# Fitting a minibinder to a bacterial four helix bundle protein

A protein surface that mixes greasy and charged side chains poses a chemical problem: a binder must cover the former without stripping water from the latter, unless it supplies polar partners in return. The target here, a bacterial four helix bundle protein, presented such a surface to a helical minibinder of 69 residues. Every structure and binding effect described was predicted by computation rather than measured.

Target sequence: MNQQQNPKESDWKQFRKMVPGLRERYLEETIPYIQDVLNDKNRTPTQRFWDTYKKMEKTGRILEDCLDGHSRSKMEMYMSLMFRYGLLKDEDLKHFSEELQDNLQRIRGFWER

Starting binder: GAEEFKEFLRELGDEIEDDSTFLKALVFFVVFFFKNGPSDEAFKAFLKALKKFPEKREKFIEVYNRLKQ

Structure prediction before any mutation:
Amino acid sequence: MNQQQNPKESDWKQFRKMVPGLRERYLEETIPYIQDVLNDKNRTPTQRFWDTYKKMEKTGRILEDCLDGHSRSKMEMYMSLMFRYGLLKDEDLKHFSEELQDNLQRIRGFWER
Amino acid sequence: GAEEFKEFLRELGDEIEDDSTFLKALVFFVVFFFKNGPSDEAFKAFLKALKKFPEKREKFIEVYNRLKQ
Repeated sequence: MNQQQNPKESDWKQFRKMVPGLRERYLEETIPYIQDVLNDKNRTPTQRFWDTYKKMEKTGRILEDCLDGHSRSKMEMYMSLMFRYGLLKDEDLKHFSEELQDNLQRIRGFWER
Repeated sequence: GAEEFKEFLRELGDEIEDDSTFLKALVFFVVFFFKNGPSDEAFKAFLKALKKFPEKREKFIEVYNRLKQ
């Protein structure tokens, strides 16, 4: 994909600062579902192991896709992807410029229509 | 037109949501499209993501070409 216009410096700085916390929150929210699969007595031991492996692998791929390769020109693209996966949430947007908030909400509305 | 193209993009997201690499490409394309409108360069780049889905790829080409008219 071609690169976007560079964002405001304040938005880029806020984004870089926020990312480590977004990663940790996402993992904290996801690990209980992984534990449910691992502890599911209705699955055989073979199923528990491989289903857990696949769920962890999928989670890892989502983290790579959202978090690897950040650049200032692609910030909005990464943020939109993070929104779609739930790494980024509405309450996180308060810290960004109104223009960025509006742009992200417009893209989000596209997917929901 | 534009409505047909947008609806096709939504369908792609819904039908292929389990492929995170594809979904990344789709989201990036949509964000670019909203900011810049049609772009042959972006179109060609996104076609690479559709290699695994030849019927979707052919449909995407068709709908995109109609959008440009």

Each mutant was made from, and compared with, the best design so far, called the baseline. All changed residues belonged to the binder, and the target's residues are identified as such.

## Mutant 1: Ala13 and Lys18

The first mutant had alanine in place of Gly13, whose backbone in helix 1 hydrogen-bonded to target Arg84, and lysine in place of Asp18, a loop residue salt-bridged to target Lys58. The modelled interface deteriorated. Ala13 met target Trp111, but both polar links vanished, as did the hydrogen bonds of binder Lys24. These losses probably outweighed the small nonpolar gain.

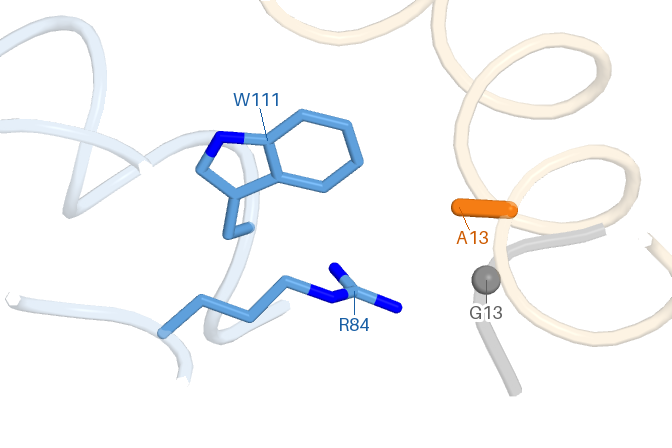
Alanine in place of Gly13 near target Arg84 and Trp111, with the old residue gray, the new orange and the target's blue. Each close-up shows one of several predicted models, with close polar atoms joined by dashes; a bond that most other predictions lack is treated as absent in the text.

## Mutant 2: Phe24 and Asn35

Helix 2 received phenylalanine in place of Lys24 and asparagine in place of Lys35. Lys24 had lain against target Leu81 and hydrogen-bonded to target Tyr78 and the Asp65 backbone; Lys35 had paired with target Glu76. Predicted binding was greatly reduced, and no reliable placement emerged, perhaps because neither replacement could reproduce lysine's charged tip.

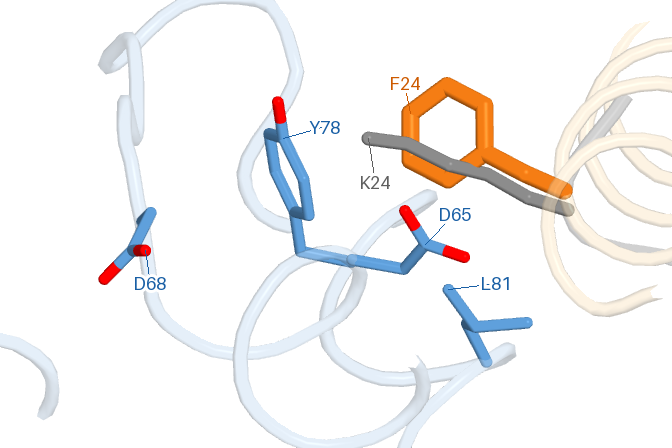
Phenylalanine in place of Lys24, with target Asp65, Asp68, Tyr78 and Leu81.

## Mutant 3: Trp13 and Glu18

Tryptophan in place of Gly13 and glutamate in place of Asp18 altered the partners of target Arg84 and Lys58. This mutant scored below the baseline. Trp13 covered target Leu81, Arg84, Tyr85 and Trp111, but apparently displaced binder Leu23 from target Arg84 and Tyr85. Glu18 kept the charge yet lost the salt bridge.

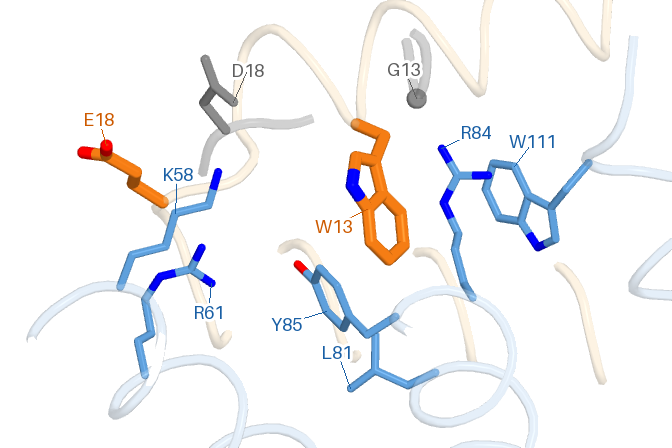
Binder Trp13 and Glu18, with target Lys58, Arg61, Arg84, Tyr85 and Trp111.

## Mutant 4: Thr24 and Asn39

Threonine in place of Lys24, which had contacted target Asp65, Tyr78 and Leu81, accompanied asparagine in place of Ser39, a loop residue grazing target Asn2. The mutant scored far below the baseline and could not be positioned with confidence. Threonine was plausibly too short to span lysine's contacts.

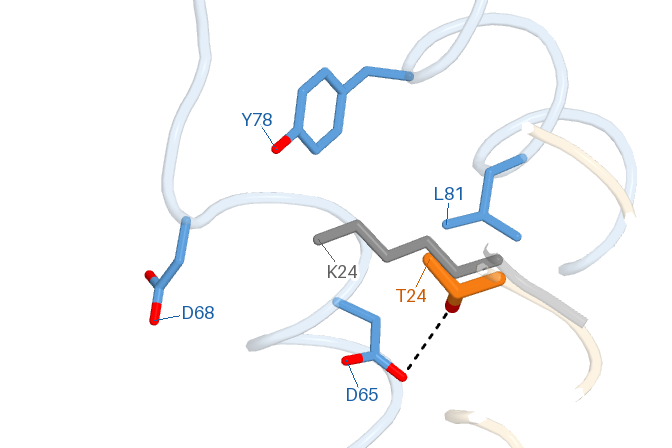
Threonine in place of Lys24, with target Asp65, Asp68, Tyr78 and Leu81.

## Mutant 5: Asn21, Met28, Phe30 and Asp34

Helix 2 took asparagine in place of Thr21, methionine in place of Phe28, phenylalanine in place of Val30 and aspartate in place of Phe34. Thr21 had brushed target Asp65, Phe28 had covered target Met1, Met77 and Tyr78, and the others had packed around target Phe110. The modelled interface deteriorated sharply. Asp34 formed a salt bridge with target Arg106, but Met28 lacked the target Met1 and Tyr78 contacts, and Phe30 missed target Trp111. Lost packing may have dominated.

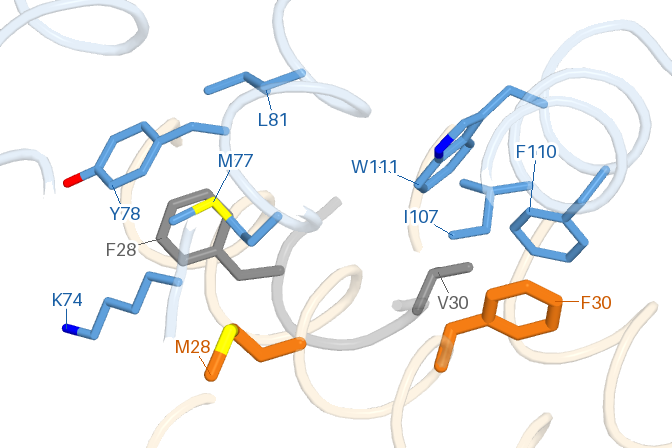
Binder Met28 and Phe30, with target Lys74, Met77, Tyr78, Ile107 and Phe110.

## Mutant 6: Leu6 and Tyr32

This mutant carried leucine in place of Lys6, which had rested on target Phe110, and tyrosine in place of Phe32, which had touched target Asn2 and Met77. Predicted binding was improved, and both changes entered the baseline. Leu6 made no persistent contact and Tyr32 only grazed target Met77, so the contacts did not explain the gain.

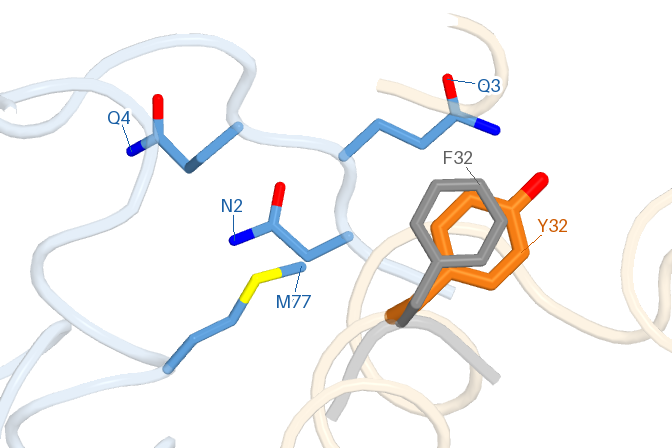
Tyrosine in place of Phe32, with target Asn2, Gln3, Gln4 and Met77.

## Mutant 7: Ile26, Tyr27, Phe38 and Met66

The changes were isoleucine in place of Leu26, tyrosine in place of Val27, phenylalanine in place of Pro38 and methionine in place of Arg66. Leu26 and Val27 had shared target Trp111, with Val27 also against target Ser80 and Leu81. Arg66 had reached target Phe110, while loop residue Pro38 had no partner. The set was predicted to destabilize the complex severely, leaving its arrangement uncertain. Tyrosine may have overfilled valine's space.

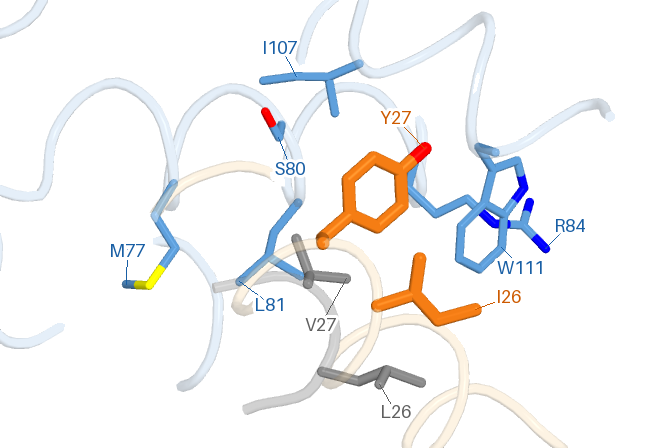
Binder Tyr27 and Ile26, with target Met77, Ser80, Leu81 and Trp111.

## Mutant 8: Lys18, Ala22, Ser27 and Leu34

Lysine in place of Asp18 came with alanine in place of Phe22, serine in place of Val27 and leucine in place of Phe34. In this baseline Asp18 had paired with target Arg61, and Phe22 had no lasting target contact. Val27 had met target Ser80, Leu81 and Trp111, and Phe34 had covered target Arg106, Ile107 and Phe110. The mutant scored above the baseline and replaced it.

Ser27 hydrogen-bonded to target Ser80 and the Met77 backbone, Leu34 retained target Ile107, and Lys18 only skimmed target Arg61. The binder shifted, its Asp14 and Glu17 gaining salt bridges to target Arg84 while its Lys24 gave up several contacts. Better polar pairing probably helped, although no change was tested alone.

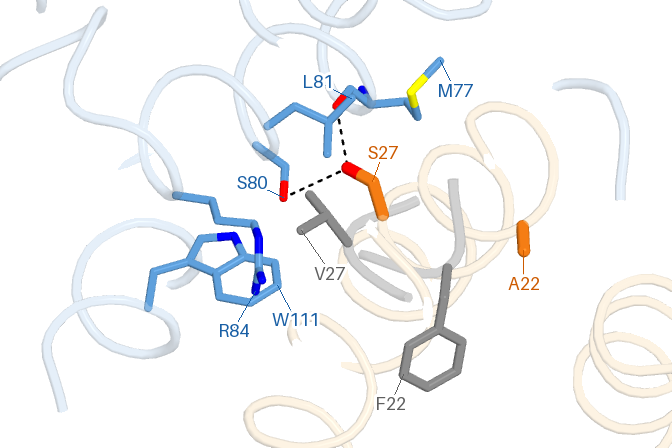
Binder Ser27 and Ala22, with target Met77, Ser80, Leu81, Arg84 and Trp111.

## Mutant 9: Val2 and Asn44

Valine in place of Ala2 in helix 1 and asparagine in place of Lys44 in helix 3 altered residues without stable target contacts. Predicted binding was essentially unchanged, and the baseline stood. Neither new residue engaged the target, which likely explained the tolerance.

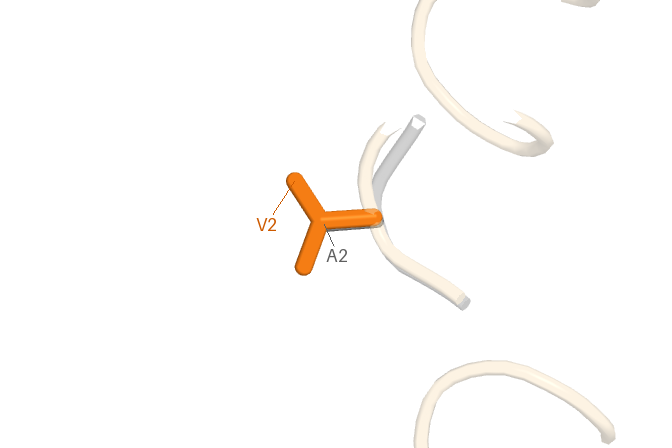
Valine in place of Ala2, with no target residue near enough to draw.

## Mutant 10: Val17, Leu29, Lys31 and Gly45

This mutant combined valine in place of Glu17, leucine in place of Phe29, lysine in place of Val31 and glycine in place of Ala45. Glu17 had made polar links to target Lys58, Arg84 and Tyr85; Val31 had met target Gln4, Glu76 and Ile107; the others had touched target Met1. Predicted binding fell steeply, with no dependable model of the complex. Removing salt bridges and pressing a charge against target Ile107 were both plausible causes.

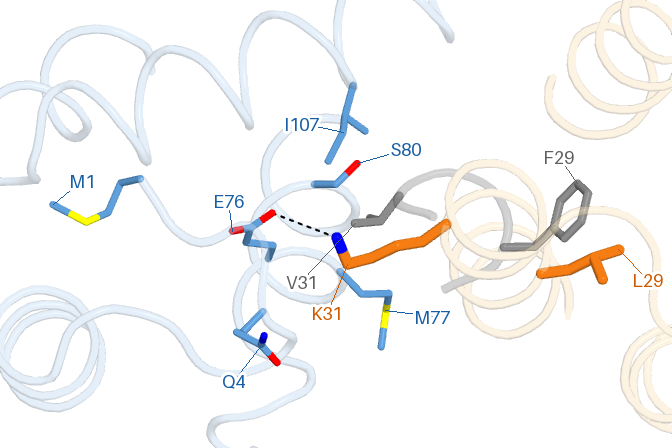
Binder Lys31 and Leu29, with target Met1, Gln4, Glu76 and Ile107.

## Mutant 11: Lys10, Ile17, Thr20 and Glu45

Lysine in place of Arg10 joined isoleucine in place of Glu17, threonine in place of Ser20 and glutamate in place of Ala45. Their respective target partners had included Phe110, Arg84, Asp65 and Met1. The modelled interface deteriorated markedly. Lys10 still lay against target Phe110 but lacked the hydrogen bond to its backbone, Thr20 made only glancing contacts, and Ile17 and Glu45 held none. Binder Asp14 also lost target Arg84, suggesting that the polar network had unravelled.

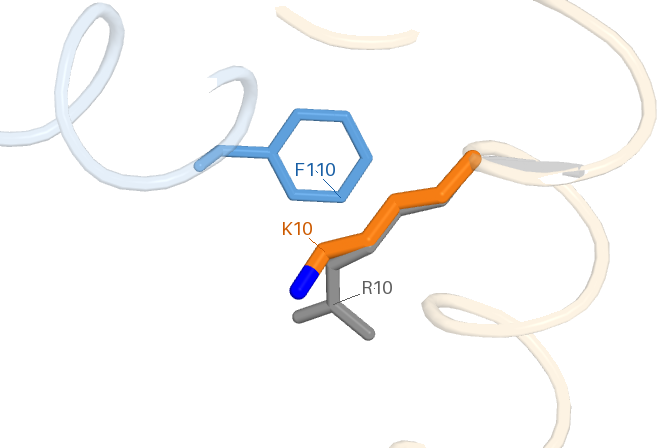
Lysine in place of Arg10 near target Phe110, with the old binder laid onto the new pose.

## Mutant 12: Glu20, Asn25, Gln28 and Val42

The binder received glutamate in place of Ser20, asparagine in place of Ala25, glutamine in place of Phe28 and valine in place of Ala42. Ser20 had hydrogen-bonded to target Asp65, Phe28 had covered the target's N-terminus and Met77, and both alanines had brushed target Met1. The result scored far below the baseline. Glu20 sat near target Asp65, probably repelling it, while Gln28 met target Lys74 and Met77 but left the N-terminus.

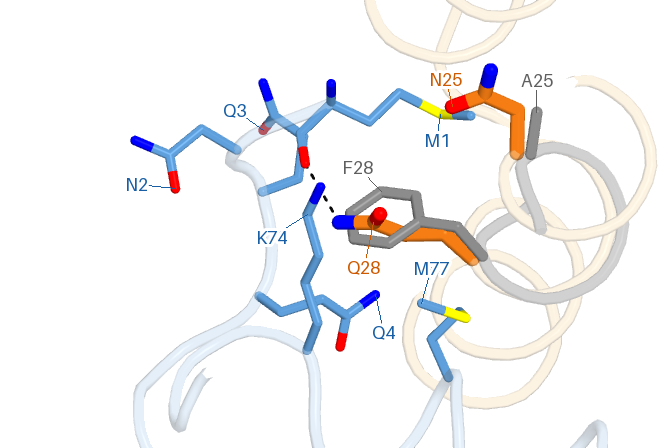
Binder Gln28 and Asn25, with target Met1 through Gln4, Lys74 and Met77.

## Mutant 13: Gln7, Trp13, Val17 and Gln34

Glutamine in place of Glu7 accompanied tryptophan in place of Gly13, valine in place of Glu17 and glutamine in place of Leu34. Glu7 had lacked a partner, Gly13 and Glu17 had shared target Arg84, and Leu34 had touched target Ile107. Predicted binding was much reduced. Trp13 packed broadly around target Arg84 and the Gln34 backbone hydrogen-bonded to target Arg106, but these gains apparently could not offset losing the salt bridges of Glu17.

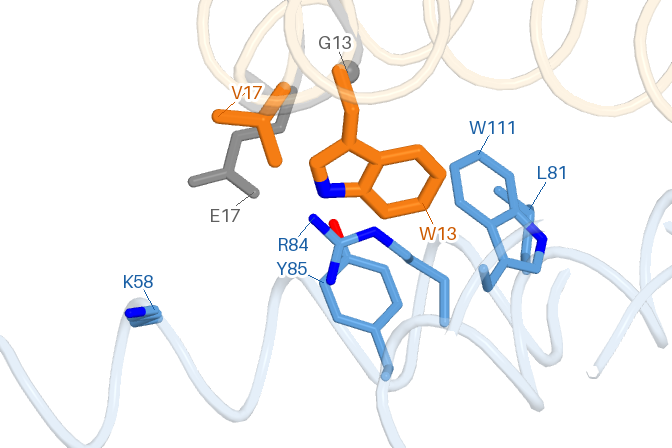
Binder Trp13 and Val17, with target Lys58, Leu81, Arg84, Tyr85 and Trp111.

## Mutant 14: Asp6, Trp7, Val23 and Ile45

Here the changes were aspartate in place of Leu6, tryptophan in place of Glu7, valine in place of Leu23 and isoleucine in place of Ala45. Leu6 by now rested on target Phe110, Leu23 on target Leu81 and Tyr85, and Ala45 on target Met1; Glu7 was free. The combination was predicted to destabilize the complex greatly, and its geometry was unreliable. A charge at position 6 and a shorter side chain at 23 may have spoiled hydrophobic packing.

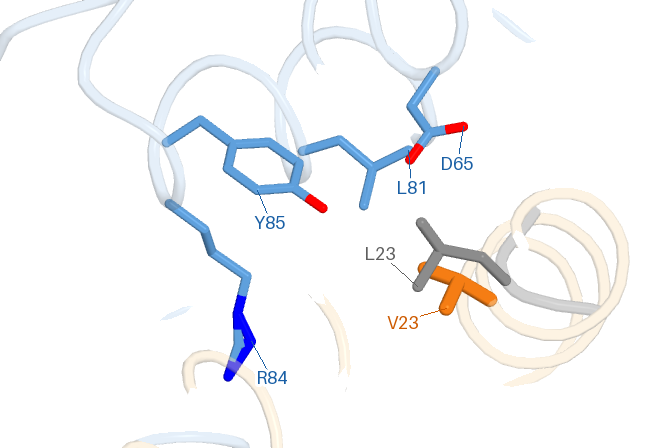
Valine in place of Leu23, with target Asp65, Leu81, Arg84 and Tyr85.

## Mutant 15: Gln13 and Ile24

Glutamine in place of Gly13, beside target Arg84, was paired with isoleucine in place of Lys24, which now lay along target Asp65 and Met77. The mutant scored far below the baseline and found no convincing position. Like phenylalanine and threonine, isoleucine removed a positive charge near target Asp65, a possible common cause, though each came with another change.

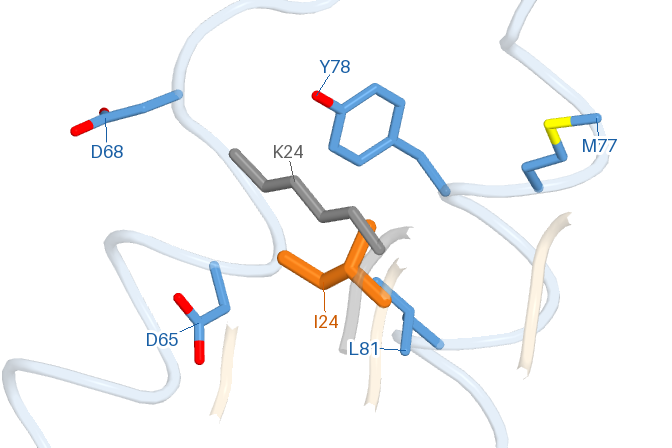
Isoleucine in place of Lys24, with target Asp65, Asp68, Met77, Tyr78 and Leu81.

## Mutant 16: Glu13, Trp28, Pro30 and Tyr31

This mutant had glutamate in place of Gly13, tryptophan in place of Phe28, proline in place of Val30 and tyrosine in place of Val31. Their target partners had included Arg84, Met77, Phe110 and Ile107, respectively. Predicted binding dropped drastically, and new contacts could not be assigned. Proline, lacking an amide hydrogen, probably disrupted helix 2, and the larger rings may have added crowding.

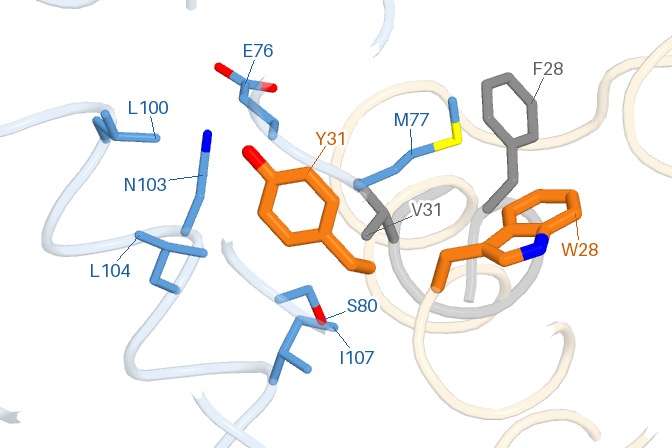
Binder Tyr31 and Trp28, with target Glu76, Met77, Ser80, Asn103 and Ile107.

## Mutant 17: Val6, Asp10, Glu30 and Trp46

Valine in place of Leu6, aspartate in place of Arg10 and glutamate in place of Val30 altered residues surrounding target Phe110; tryptophan in place of Phe46 altered one without a target partner. The modelled interface deteriorated severely, leaving no trustworthy orientation. Carboxylates were probably poor neighbours for the target's aromatic ring.

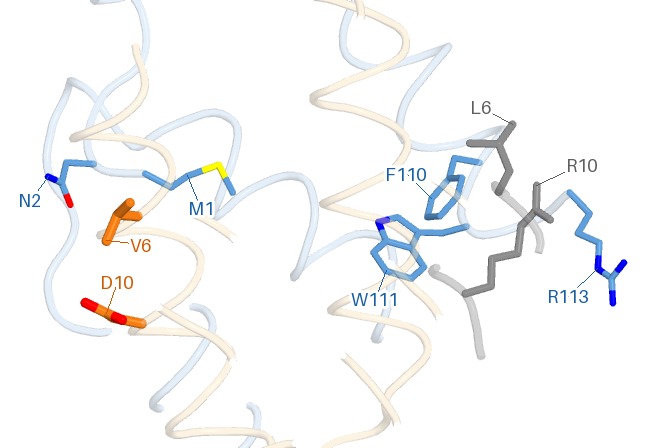
Binder Asp10 and Val6 laid onto the earlier design's pose, with target Phe110, Trp111 and Arg113.

## Mutant 18: Leu13, Asp18, Gln28 and Leu32

Leucine in place of Gly13 came with aspartate in place of Lys18, glutamine in place of Phe28 and leucine in place of Tyr32. Gly13 had bonded to target Arg84, Phe28 had covered the target's N-terminus and Met77, and Lys18 and Tyr32 had grazed target Arg61 and Gln4, respectively. The mutant scored about level with the baseline, which was retained. Leu13 packed against target Arg84 and Trp111, Gln28 hydrogen-bonded to target Gln4, and the Asp18 backbone to target Arg61. These gains perhaps balanced losses, including the bridge from binder Glu17 to target Arg84.

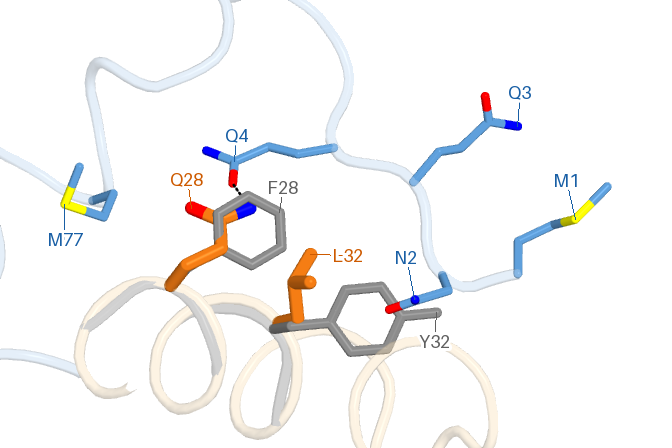
Binder Gln28 and Leu32, with target Met1 through Gln4 and Met77.

## Mutant 19: Ala13, Asp15, Tyr49 and Leu63

Alanine in place of Gly13 was combined with aspartate in place of Glu15, tyrosine in place of Ala49 in helix 3 and leucine in place of Val63 in helix 4. Only Gly13 had engaged the target, at Arg84. The modelled interface improved, making this the baseline. Ala13 met target Trp111, while the others formed no lasting target contacts. Alanine had also appeared in the lower-scoring first mutant, so its value may have depended on the shifted pose, or its companions may have supplied the gain.

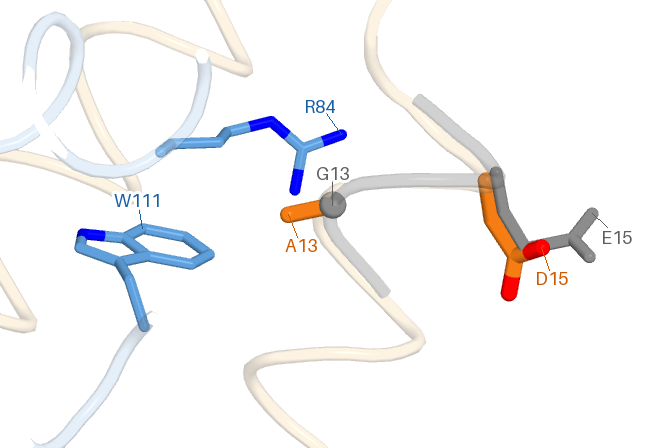
Binder Ala13 and Asp15, with target Arg84 and Trp111.

## The final design and what the target wanted

Mutant 19 was the best design, scoring far above the start with a confidently predicted interface. It carried Leu6, Ala13, Asp15, Lys18, Ala22, Ser27, Tyr32, Leu34, Tyr49 and Leu63.

Final binder: GAEEFLEFLRELADDIEKDSTALKALSFFVVYFLKNGPSDEAFKAFLKYLKKFPEKREKFIELYNRLKQ

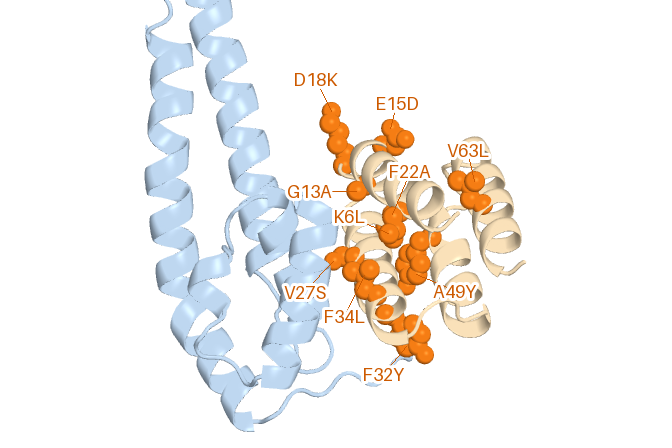
The final complex, with the target pale blue, the binder pale orange and side chains that differ from the start as orange spheres.

The predictions favored a largely nonpolar face on binder helices 1 and 2. Leu6, Leu9, Arg10, Val30 and Leu34 surrounded target Phe110, and Ala13 met target Trp111. Leu23 covered target Leu81 and Tyr85, Phe28 covered target Met1 and Met77, and Val31 and Leu34 shared target Ile107.

They also favored matched polar partners: small hydroxyl groups at binder positions 20 and 27 for target Asp65 and Ser80, acids at 14 and 17 for target Arg84, and lysines at 24 and 35 beside target Asp65 and Glu76. Binder Glu3 added a salt bridge to target Arg113.

The predictions disfavored mutants that replaced Lys24 or Glu17, placed large rings at 13 or 27, put proline in helix 2, added charges to the nonpolar face, or set an acid against target Asp65. Because changes always came in groups, each of these preferences remained an inference.